The target is a proteinase inhibitor I42 chagasin domain-containing protein from Chloroflexota.

Target sequence: MPGSVWRITSPKANETLDGVLPIVGTADFRPEDVQFYKFELGMPRADNPNEFDWVTLGETRNTPVINGQMEWLYANGLPPGTYILRLILVQWDGNYVGQPYEVAFTIAR

Starting nanobody, numbered sequentially along the chain like the target: QVQLVESGGGSVQAGGSLRLSCAASGKLSDSLTVGWFRQAPGKEREGVAALPVRDGSGYYADSVKGRFTVSLDNAKNTVYLQMNSLKPEDTALYYCAAVGLVLDESGKWPWLFYWGQGTQVTVSA

Co-folded model of the target and the binder:
């Protein structure tokens, strides 16, 4: 949608994460255009690490946020590996606004 | 499956204290985190505090840092939220949840949220 803005500012791309941390960024949109935003976590597949199983992270949200906390990332429960966090804006017809905003991160041993 | 029951809510004047309890029906997996969440009227539910079961270090939303403390009593399978210096803005229905990835029987890693029923906290000016 023209005029919608969505990005993740923290965590930063390719960070190594641990513990529990806020997902910080922007999901700025008109409520008449966007029904909600959500986060998904891409779990690397053991049989093909270039492919991911996507799981919904947290709850759907419908209040715009500018440079603020949007959700919690529970990195302490994740096995070692490389993950993708994505932010998705969903329209009232169920289609996505543009492309998901994606950030890769790593969990170390 | 673990069940969670919140208690300890009530009414208090600003500046007061309350302690919420989140009793689990059984031992919580070390891979889980117990989170405290709240929902004020007309607002979305927000995370307030989180306590990884294994490590015991609490994490807090900025709005409650220094005022709220989360802790775990392993013997009782109970997580506490100590709320000090309460403000009217803390008025909400408070929930606990066990949160984390657990490998299911189909080999998938679903996010699990085991929610309680909530306990009301009301802080009057």
């Amino acid at each position: 949608m023209p005029g919608s803005v969505w990005r993740i500012t923290s965590p930063k791309a390719n960070e190594t994460l641990d513990g529990v941390l806020p997902i910080v960024g922007t999901a700025d949109f008109r409520p008449e255009d966007v029904q909600f935003y959500k986060f998904e976590l891409g779990m690397p597949r053991a049989d093909n690490p270039n492919e991911f199983d996507w799981v919904t992270l947290g709850e759907t949200r419908n209040t715009p946020v500018i440079n603020g906390q949007m959700e919690w990332l529970y990195a302490n429960g994740l096995p070692p590996g490389t993950y993708i966090l994505r932010l998705i804006l969903v329209q009232w017809d169920g289609n996505y606004v543009g492309q998901p905003y994606e950030v890769a991160f790593t969990i170390a041993r | 499956q673990v069940q969670l029951v919140e208690s300890g809510g009530g009414s208090v004047q600003a500046g007061g204290s309350l302690r919420l309890s989140c009793a689990a029906s059984g031992k919580l997996s070390d891979s889980l985190t117990v989170g405290w969440f709240r929902q004020a009227p007309g607002k979305e539910r927000e995370g307030v505090a989180a306590l990884p079961v294994r490590d015991g270090s609490g994490y807090y939303a900025d709005s409650v840092k220094g005022r709220f403390t989360v802790s775990l009593d392993n013997a009782k399978n109970t997580v506490y939220l100590q709320m000090n210096s309460l403000k009217p803005e803390d008025t909400a229905l408070y929930y606990c949840a066990a949160v984390g990835l657990v490998l299911d029987e189909s080999g998938k890693w679903p996010w699990l949220f085991y929610w309680g029923q909530g306990t009301q906290v009301t802080v009057s000016a």

Every structure and every effect on binding described here is predicted by computation, not measured.

The first variant, p.Thr33Asn/p.Trp111Arg, alters two binder loops. Thr33 in CDR1 packs against target Tyr74 and hydrogen-bonds to Asn76, while Trp111 in CDR3 lies on target Val55, Leu57 and Tyr74. Predicted affinity is much lower, and no reliable pose emerges. A charge on this hydrophobic surface is plausibly costly, although Asn33 may also contribute.

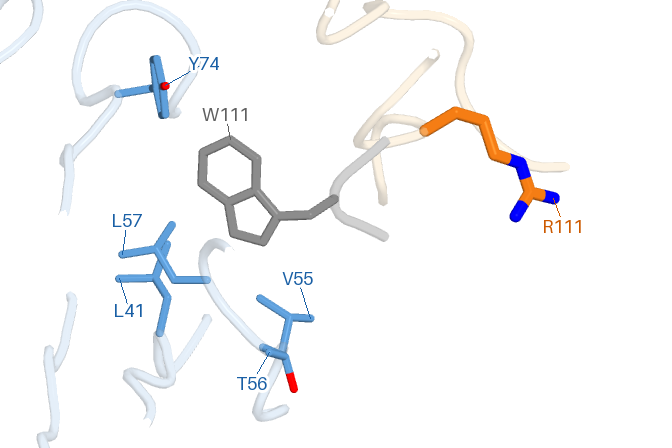
The p.Trp111Arg mutation, laid onto the earlier pose near target Val55, Leu57 and Tyr74, with the old side chain gray, the new one orange and target residues blue. Dashes in these pictures mark polar contacts in a single prediction; the text counts only contacts that most of the models share.

In p.Leu32His/p.Pro52Glu, the mutations replace a CDR1 leucine that grazes target Asn76 and a CDR2 proline that rests against it. Predicted affinity is essentially unchanged. Both new residues keep these contacts, suggesting that this polar spot tolerates varied chemistry. The starting design remains the running best.

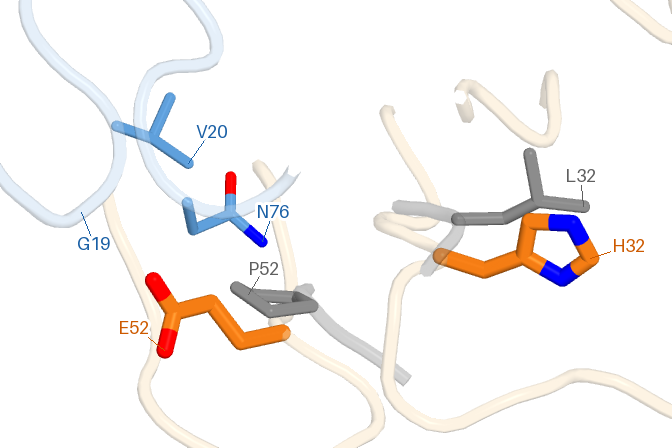
The p.Leu32His/p.Pro52Glu mutations with target Gly19, Val20 and Asn76.

Next comes p.Ser31Tyr/p.Ala50Arg. Binder Ser31 in CDR1 only brushes target Gly77, and Ala50 in CDR2 lightly touches target Val20 and Tyr74. The variant has far lower predicted affinity and cannot be placed with confidence. Either large side chain may lack room where a small one fitted.

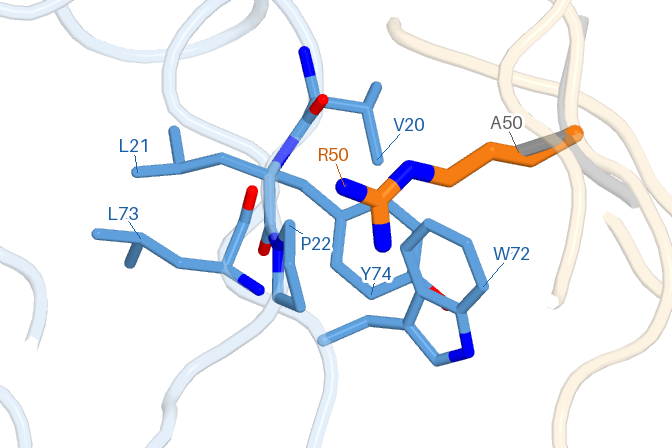
The p.Ala50Arg mutation, laid onto the earlier pose near target Val20, Trp72 and Tyr74.

The variant p.Thr33Tyr/p.Ala50Leu enlarges two binder residues beside target Tyr74, including the threonine that bonds to target Asn76. Predicted affinity is again much lower, with no dependable pose. Crowding around Tyr74 is a reasonable inference, as is loss of the hydrogen bond.

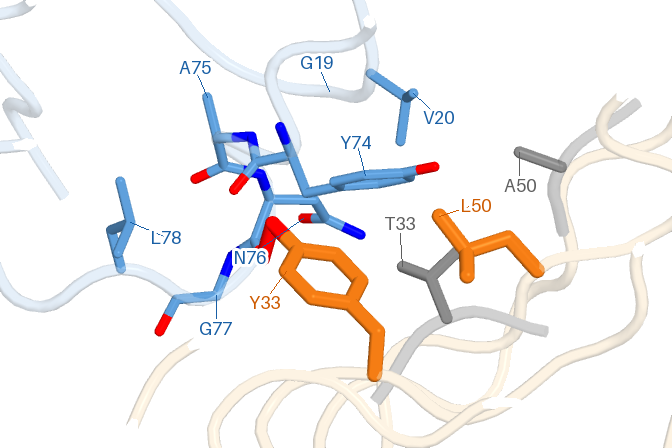
The p.Thr33Tyr/p.Ala50Leu mutations with target Val20, Tyr74 and Asn76.

With p.Tyr59His/p.Trp111Tyr, two aromatic residues change: CDR2 Tyr59, which covers target Gly19 and Val20, and the tryptophan on target Val55, Leu57 and Tyr74. Predicted affinity is lower. His59 hydrogen-bonds to the target's Val20 backbone and contacts Val20 and Trp72, while Tyr111 keeps the tryptophan's partners. These contacts do not explain the decline, though a hydroxyl may suit the hydrophobic patch poorly.

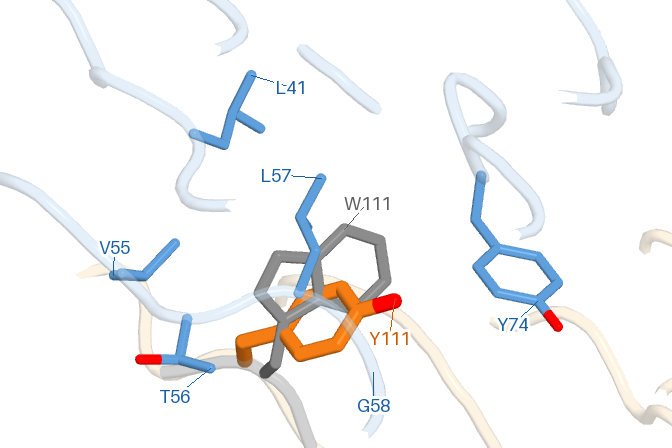
The p.Trp111Tyr mutation with target Val55, Leu57 and Tyr74.

The pair p.Pro52Val/p.Leu101Tyr replaces the proline against target Asn76 and a CDR3 leucine touching target Met43 and Leu78. Predicted affinity is higher, and this variant becomes the running best. Val52 stays on Asn76, whereas Tyr101 also reaches target Leu41 and Gly77, and the backbone of binder Gly47 bonds to target Trp72. The ring probably covers this hydrophobic surface more fully, although neither mutation is tested alone.

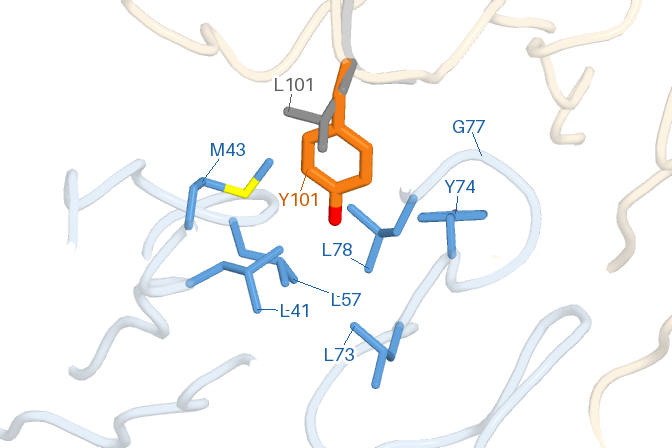
The p.Leu101Tyr mutation with target Leu41, Met43, Gly77 and Leu78.

On that background, p.Trp111Phe/p.Phe113Thr shrinks two CDR3 residues, the tryptophan on target Val55, Leu57 and Tyr74 and a phenylalanine on target Gly58. The result is higher predicted affinity, so both mutations are carried forward. Phe111 retains Leu57 and Tyr74, Thr113 makes no lasting contact, and binder Tyr101 now packs against target Tyr74. A smaller nonpolar ring may let the loop settle better.

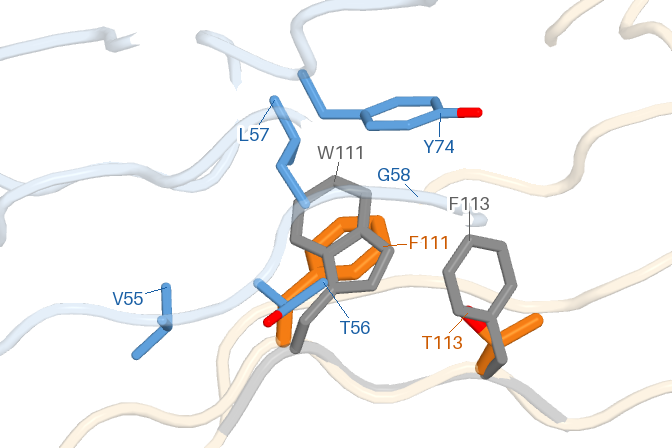
The p.Trp111Phe/p.Phe113Thr mutations with target Leu57, Gly58 and Tyr74.

In p.Tyr59Trp/p.Phe111Tyr, the binder ring on target Gly19 and Val20 grows, and the ring on target Leu57 and Tyr74 gains a hydroxyl. Predicted affinity is far lower, and the pose becomes uncertain. Both variants with Tyr111 have thus declined, consistent with a dislike of polarity there, but both also mutate position 59.

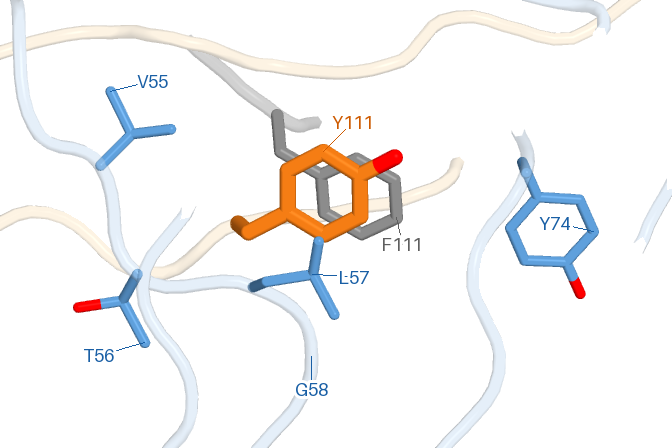
The p.Phe111Tyr mutation with target Val55, Leu57 and Tyr74.

The variant p.Tyr101Phe/p.Glu105Ser removes the hydroxyl from binder Tyr101, which lies among target Leu41, Met43, Tyr74, Gly77 and Leu78 and bonds to the Tyr74 backbone. Glu105, also in CDR3, has no persistent partner. Predicted affinity is about the same, and the running best stands. Phe101 trades Tyr74 and Gly77 for target Val55 and Leu57, so hydrophobic packing may offset the lost bond.

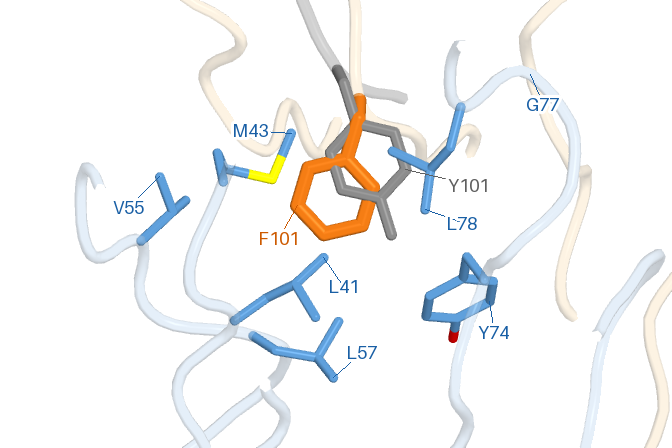
The p.Tyr101Phe mutation with target Leu41, Met43, Val55, Leu57 and Leu78.

In p.Tyr101Phe/p.Lys108Arg, the same mutation is joined by one at CDR3 Lys108, which forms a salt bridge with target Asp53. Again, predicted affinity holds steady. Phe101 packs as in the preceding variant, and Arg108 has no stable contact, suggesting that the salt bridge is dispensable.

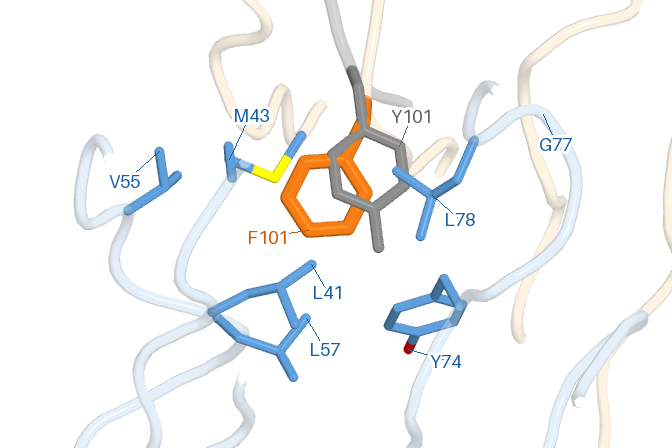
The p.Tyr101Phe mutation with target Leu41, Met43, Tyr74 and Leu78.

The combination p.Val52Ile/p.Tyr101Arg extends the valine on target Asn76 and replaces the tyrosine among target Leu41, Met43, Tyr74 and Leu78. Predicted affinity is much lower. Ile52 adds contact with target Val20, but Arg101 leaves those hydrophobic partners, bonding to the target's Gly77 backbone and lying against Gly77 and Pro79. The charged side chain probably leaves the patch poorly covered.

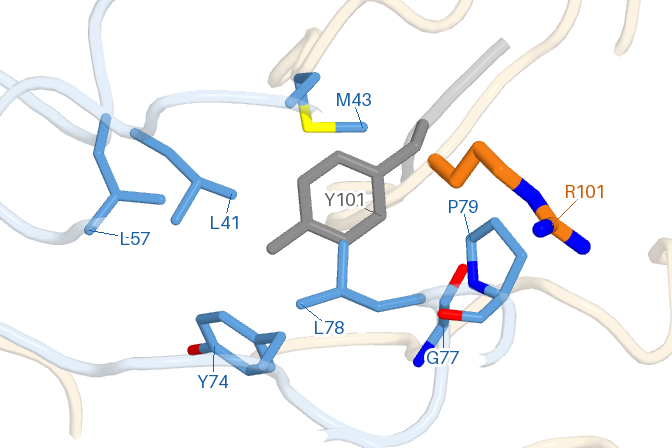
The p.Tyr101Arg mutation with target Leu41, Met43, Gly77 and Pro79.

Two CDR3 residues change in p.Val99Ile/p.Pro110Val: Val99 packs against target Tyr74, and Pro110 skims target Val55. Predicted affinity is higher, making this the running best. The new residues keep the same partners, but binder Tyr101 gains target Leu57, and the backbone of binder Trp109 bonds to target Asp53. A subtle loop adjustment may be responsible, outweighing any repulsion as binder Arg54 approaches target Arg109.

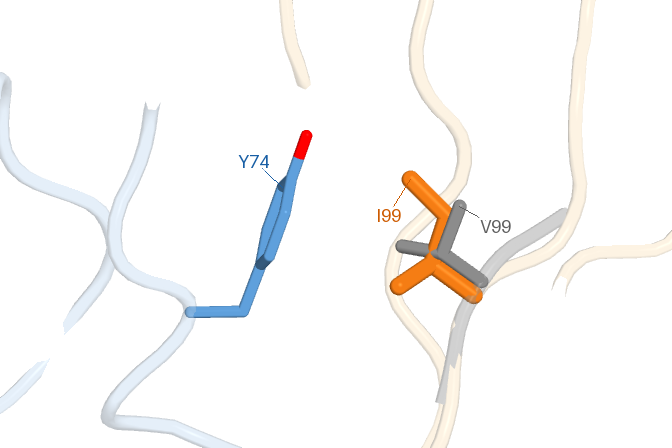
The p.Val99Ile mutation with target Tyr74.

The variant p.Tyr101Phe/p.Trp109Val alters the tyrosine bonded to target Tyr74 and the CDR3 tryptophan against target Met43, Asp53 and Pro79. There is no appreciable change in predicted affinity. Phe101 loses its hydrogen bond and Met43, and Val109 keeps only Met43 and Pro79. A new backbone bond from binder Ser31 to target Asn76 may compensate.

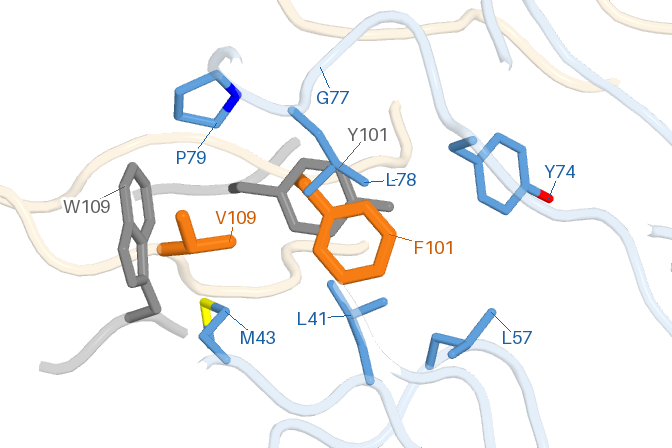
The p.Tyr101Phe/p.Trp109Val mutations with target Leu41, Met43, Tyr74 and Pro79.

In p.Leu32Tyr/p.Tyr101Phe, the binder leucine grazing target Asn76 is enlarged, and Tyr101 again loses the hydroxyl beside target Tyr74. Predicted affinity stays level. Tyr32 remains peripheral, and Phe101 preserves all the tyrosine's packing, which implies that the hydrogen bond adds little.

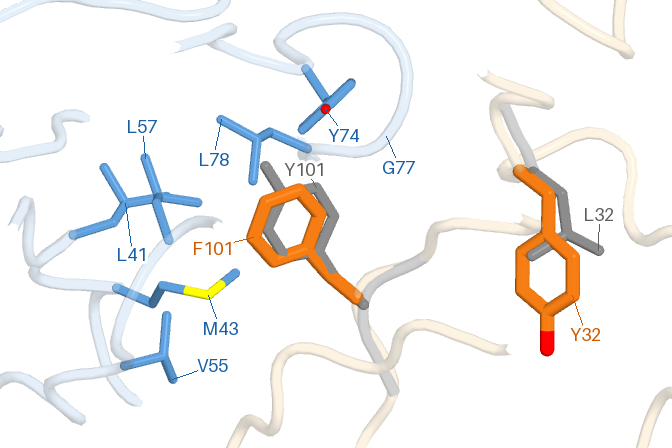
The p.Leu32Tyr/p.Tyr101Phe mutations with target Leu41, Met43, Leu57, Tyr74 and Leu78.

The pair p.Tyr59Ser/p.Tyr101Leu removes the binder rings on target Gly19 and Val20 and on the patch around target Met43. Predicted affinity is comparable to that of the running best. Leu101 makes only faint contacts, but Ser59 bonds to the target's Val20 backbone, and binder Phe37, Ala50 and Ser59 pack against target Trp72. Gains there may balance the thinner CDR3 packing.

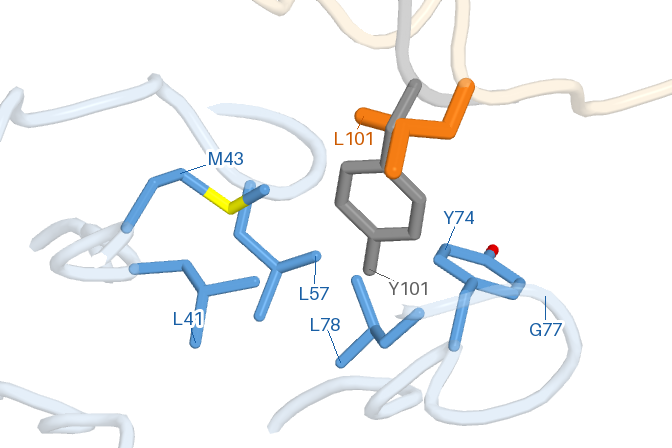
The p.Tyr101Leu mutation with target Met43, Gly77 and Leu78.

The same two binder tyrosines, on target Val20 and the Met43 patch respectively, are replaced in p.Tyr59Phe/p.Tyr101Asp. This time predicted affinity is far lower. Phe59 keeps its contacts, whereas Asp101 touches only target Met43 and Leu78, and binder Trp109 loses target Asp53. Placing a carboxylate among nonpolar side chains is the likely cost.

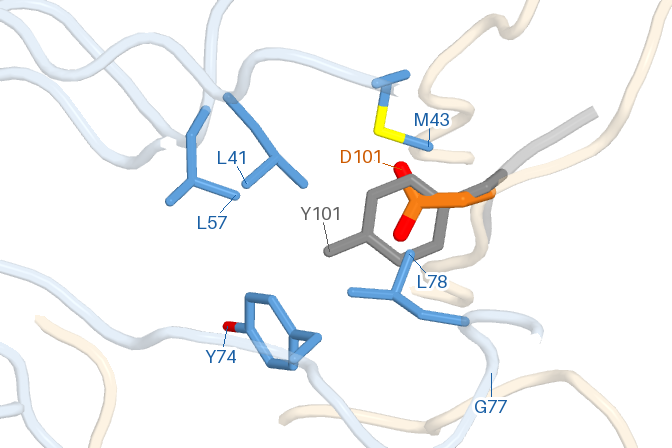
The p.Tyr101Asp mutation with target Leu41, Met43, Leu57 and Leu78.

In p.Thr33Gly/p.Tyr101Ile, the binder loses the threonine that engages target Tyr74 and Asn76, along with the ring on the Met43 patch. Much lower predicted affinity follows. Gly33 hardly reaches Asn76, and Ile101 contacts only target Met43, Leu57 and Leu78. Since leucine was tolerated at 101 in another pairing, losing Thr33 may matter more, though isoleucine's branching could also fit badly.

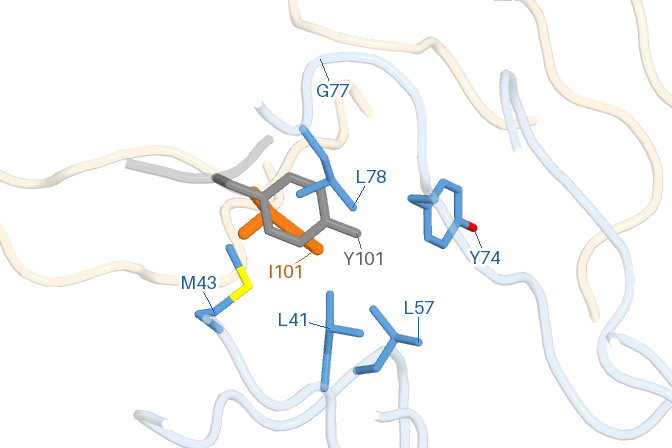
The p.Tyr101Ile mutation with target Met43, Leu57 and Leu78.

The variant p.Leu32Glu/p.Val52Ala changes the binder leucine that brushes target Asn76 and the valine packed against it. Predicted affinity is effectively unaltered. Both contacts persist, although binder Tyr101 loses target Leu57. Neither position appears to demand a particular side chain, and the running best is retained.

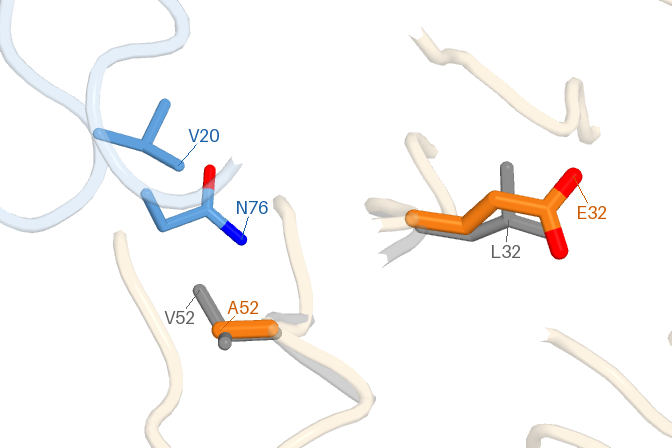
The p.Leu32Glu/p.Val52Ala mutations with target Val20 and Asn76.

The best design overall carries p.Pro52Val/p.Val99Ile/p.Leu101Tyr/p.Pro110Val/p.Trp111Phe/p.Phe113Thr. Its predicted affinity is much higher than that of the starting nanobody, and its interface is modelled with confidence.

Final sequence: QVQLVESGGGSVQAGGSLRLSCAASGKLSDSLTVGWFRQAPGKEREGVAALVVRDGSGYYADSVKGRFTVSLDNAKNTVYLQMNSLKPEDTALYYCAAIGYVLDESGKWVFLTYWGQGTQVTVSA

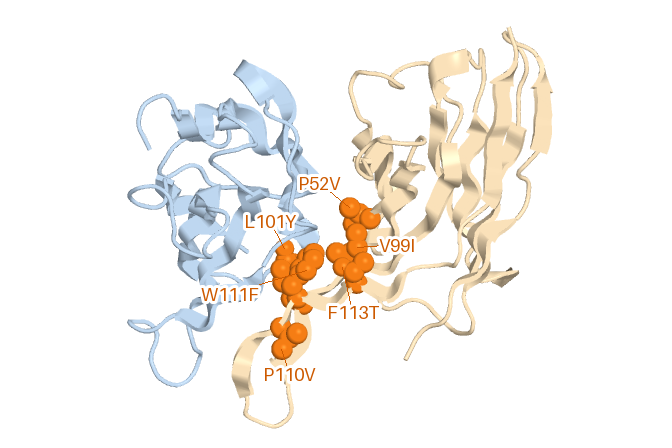
The final complex, with the target pale blue, the binder pale orange and the side chains that differ from the start as orange spheres.

The predictions favor a binder whose CDR3 covers the hydrophobic surface formed by target Leu41, Met43, Val55, Leu57, Tyr74 and Leu78. This means tyrosine or phenylalanine at binder position 101, phenylalanine at 111 and an aliphatic residue such as isoleucine at 99. Beside that surface, they favor keeping binder Thr33 against target Tyr74 and Asn76, and keeping position 50 small. Binder Tyr59 covers target Val20, though serine is tolerated in one pairing. Framework Glu44 and Arg45 supply polar contacts to target Glu59 and Arg61 through Thr63, but their importance is untested.

Binder positions 32 and 52 accept varied side chains, and the contacts of binder 108 and 109 with target Asp53 appear expendable. The predictions disfavor charge at 101, charged or hydroxyl-bearing side chains at 111, bulk at 50 and replacement of Thr33. Because every variant carries two mutations, each of these preferences is an inference from paired changes.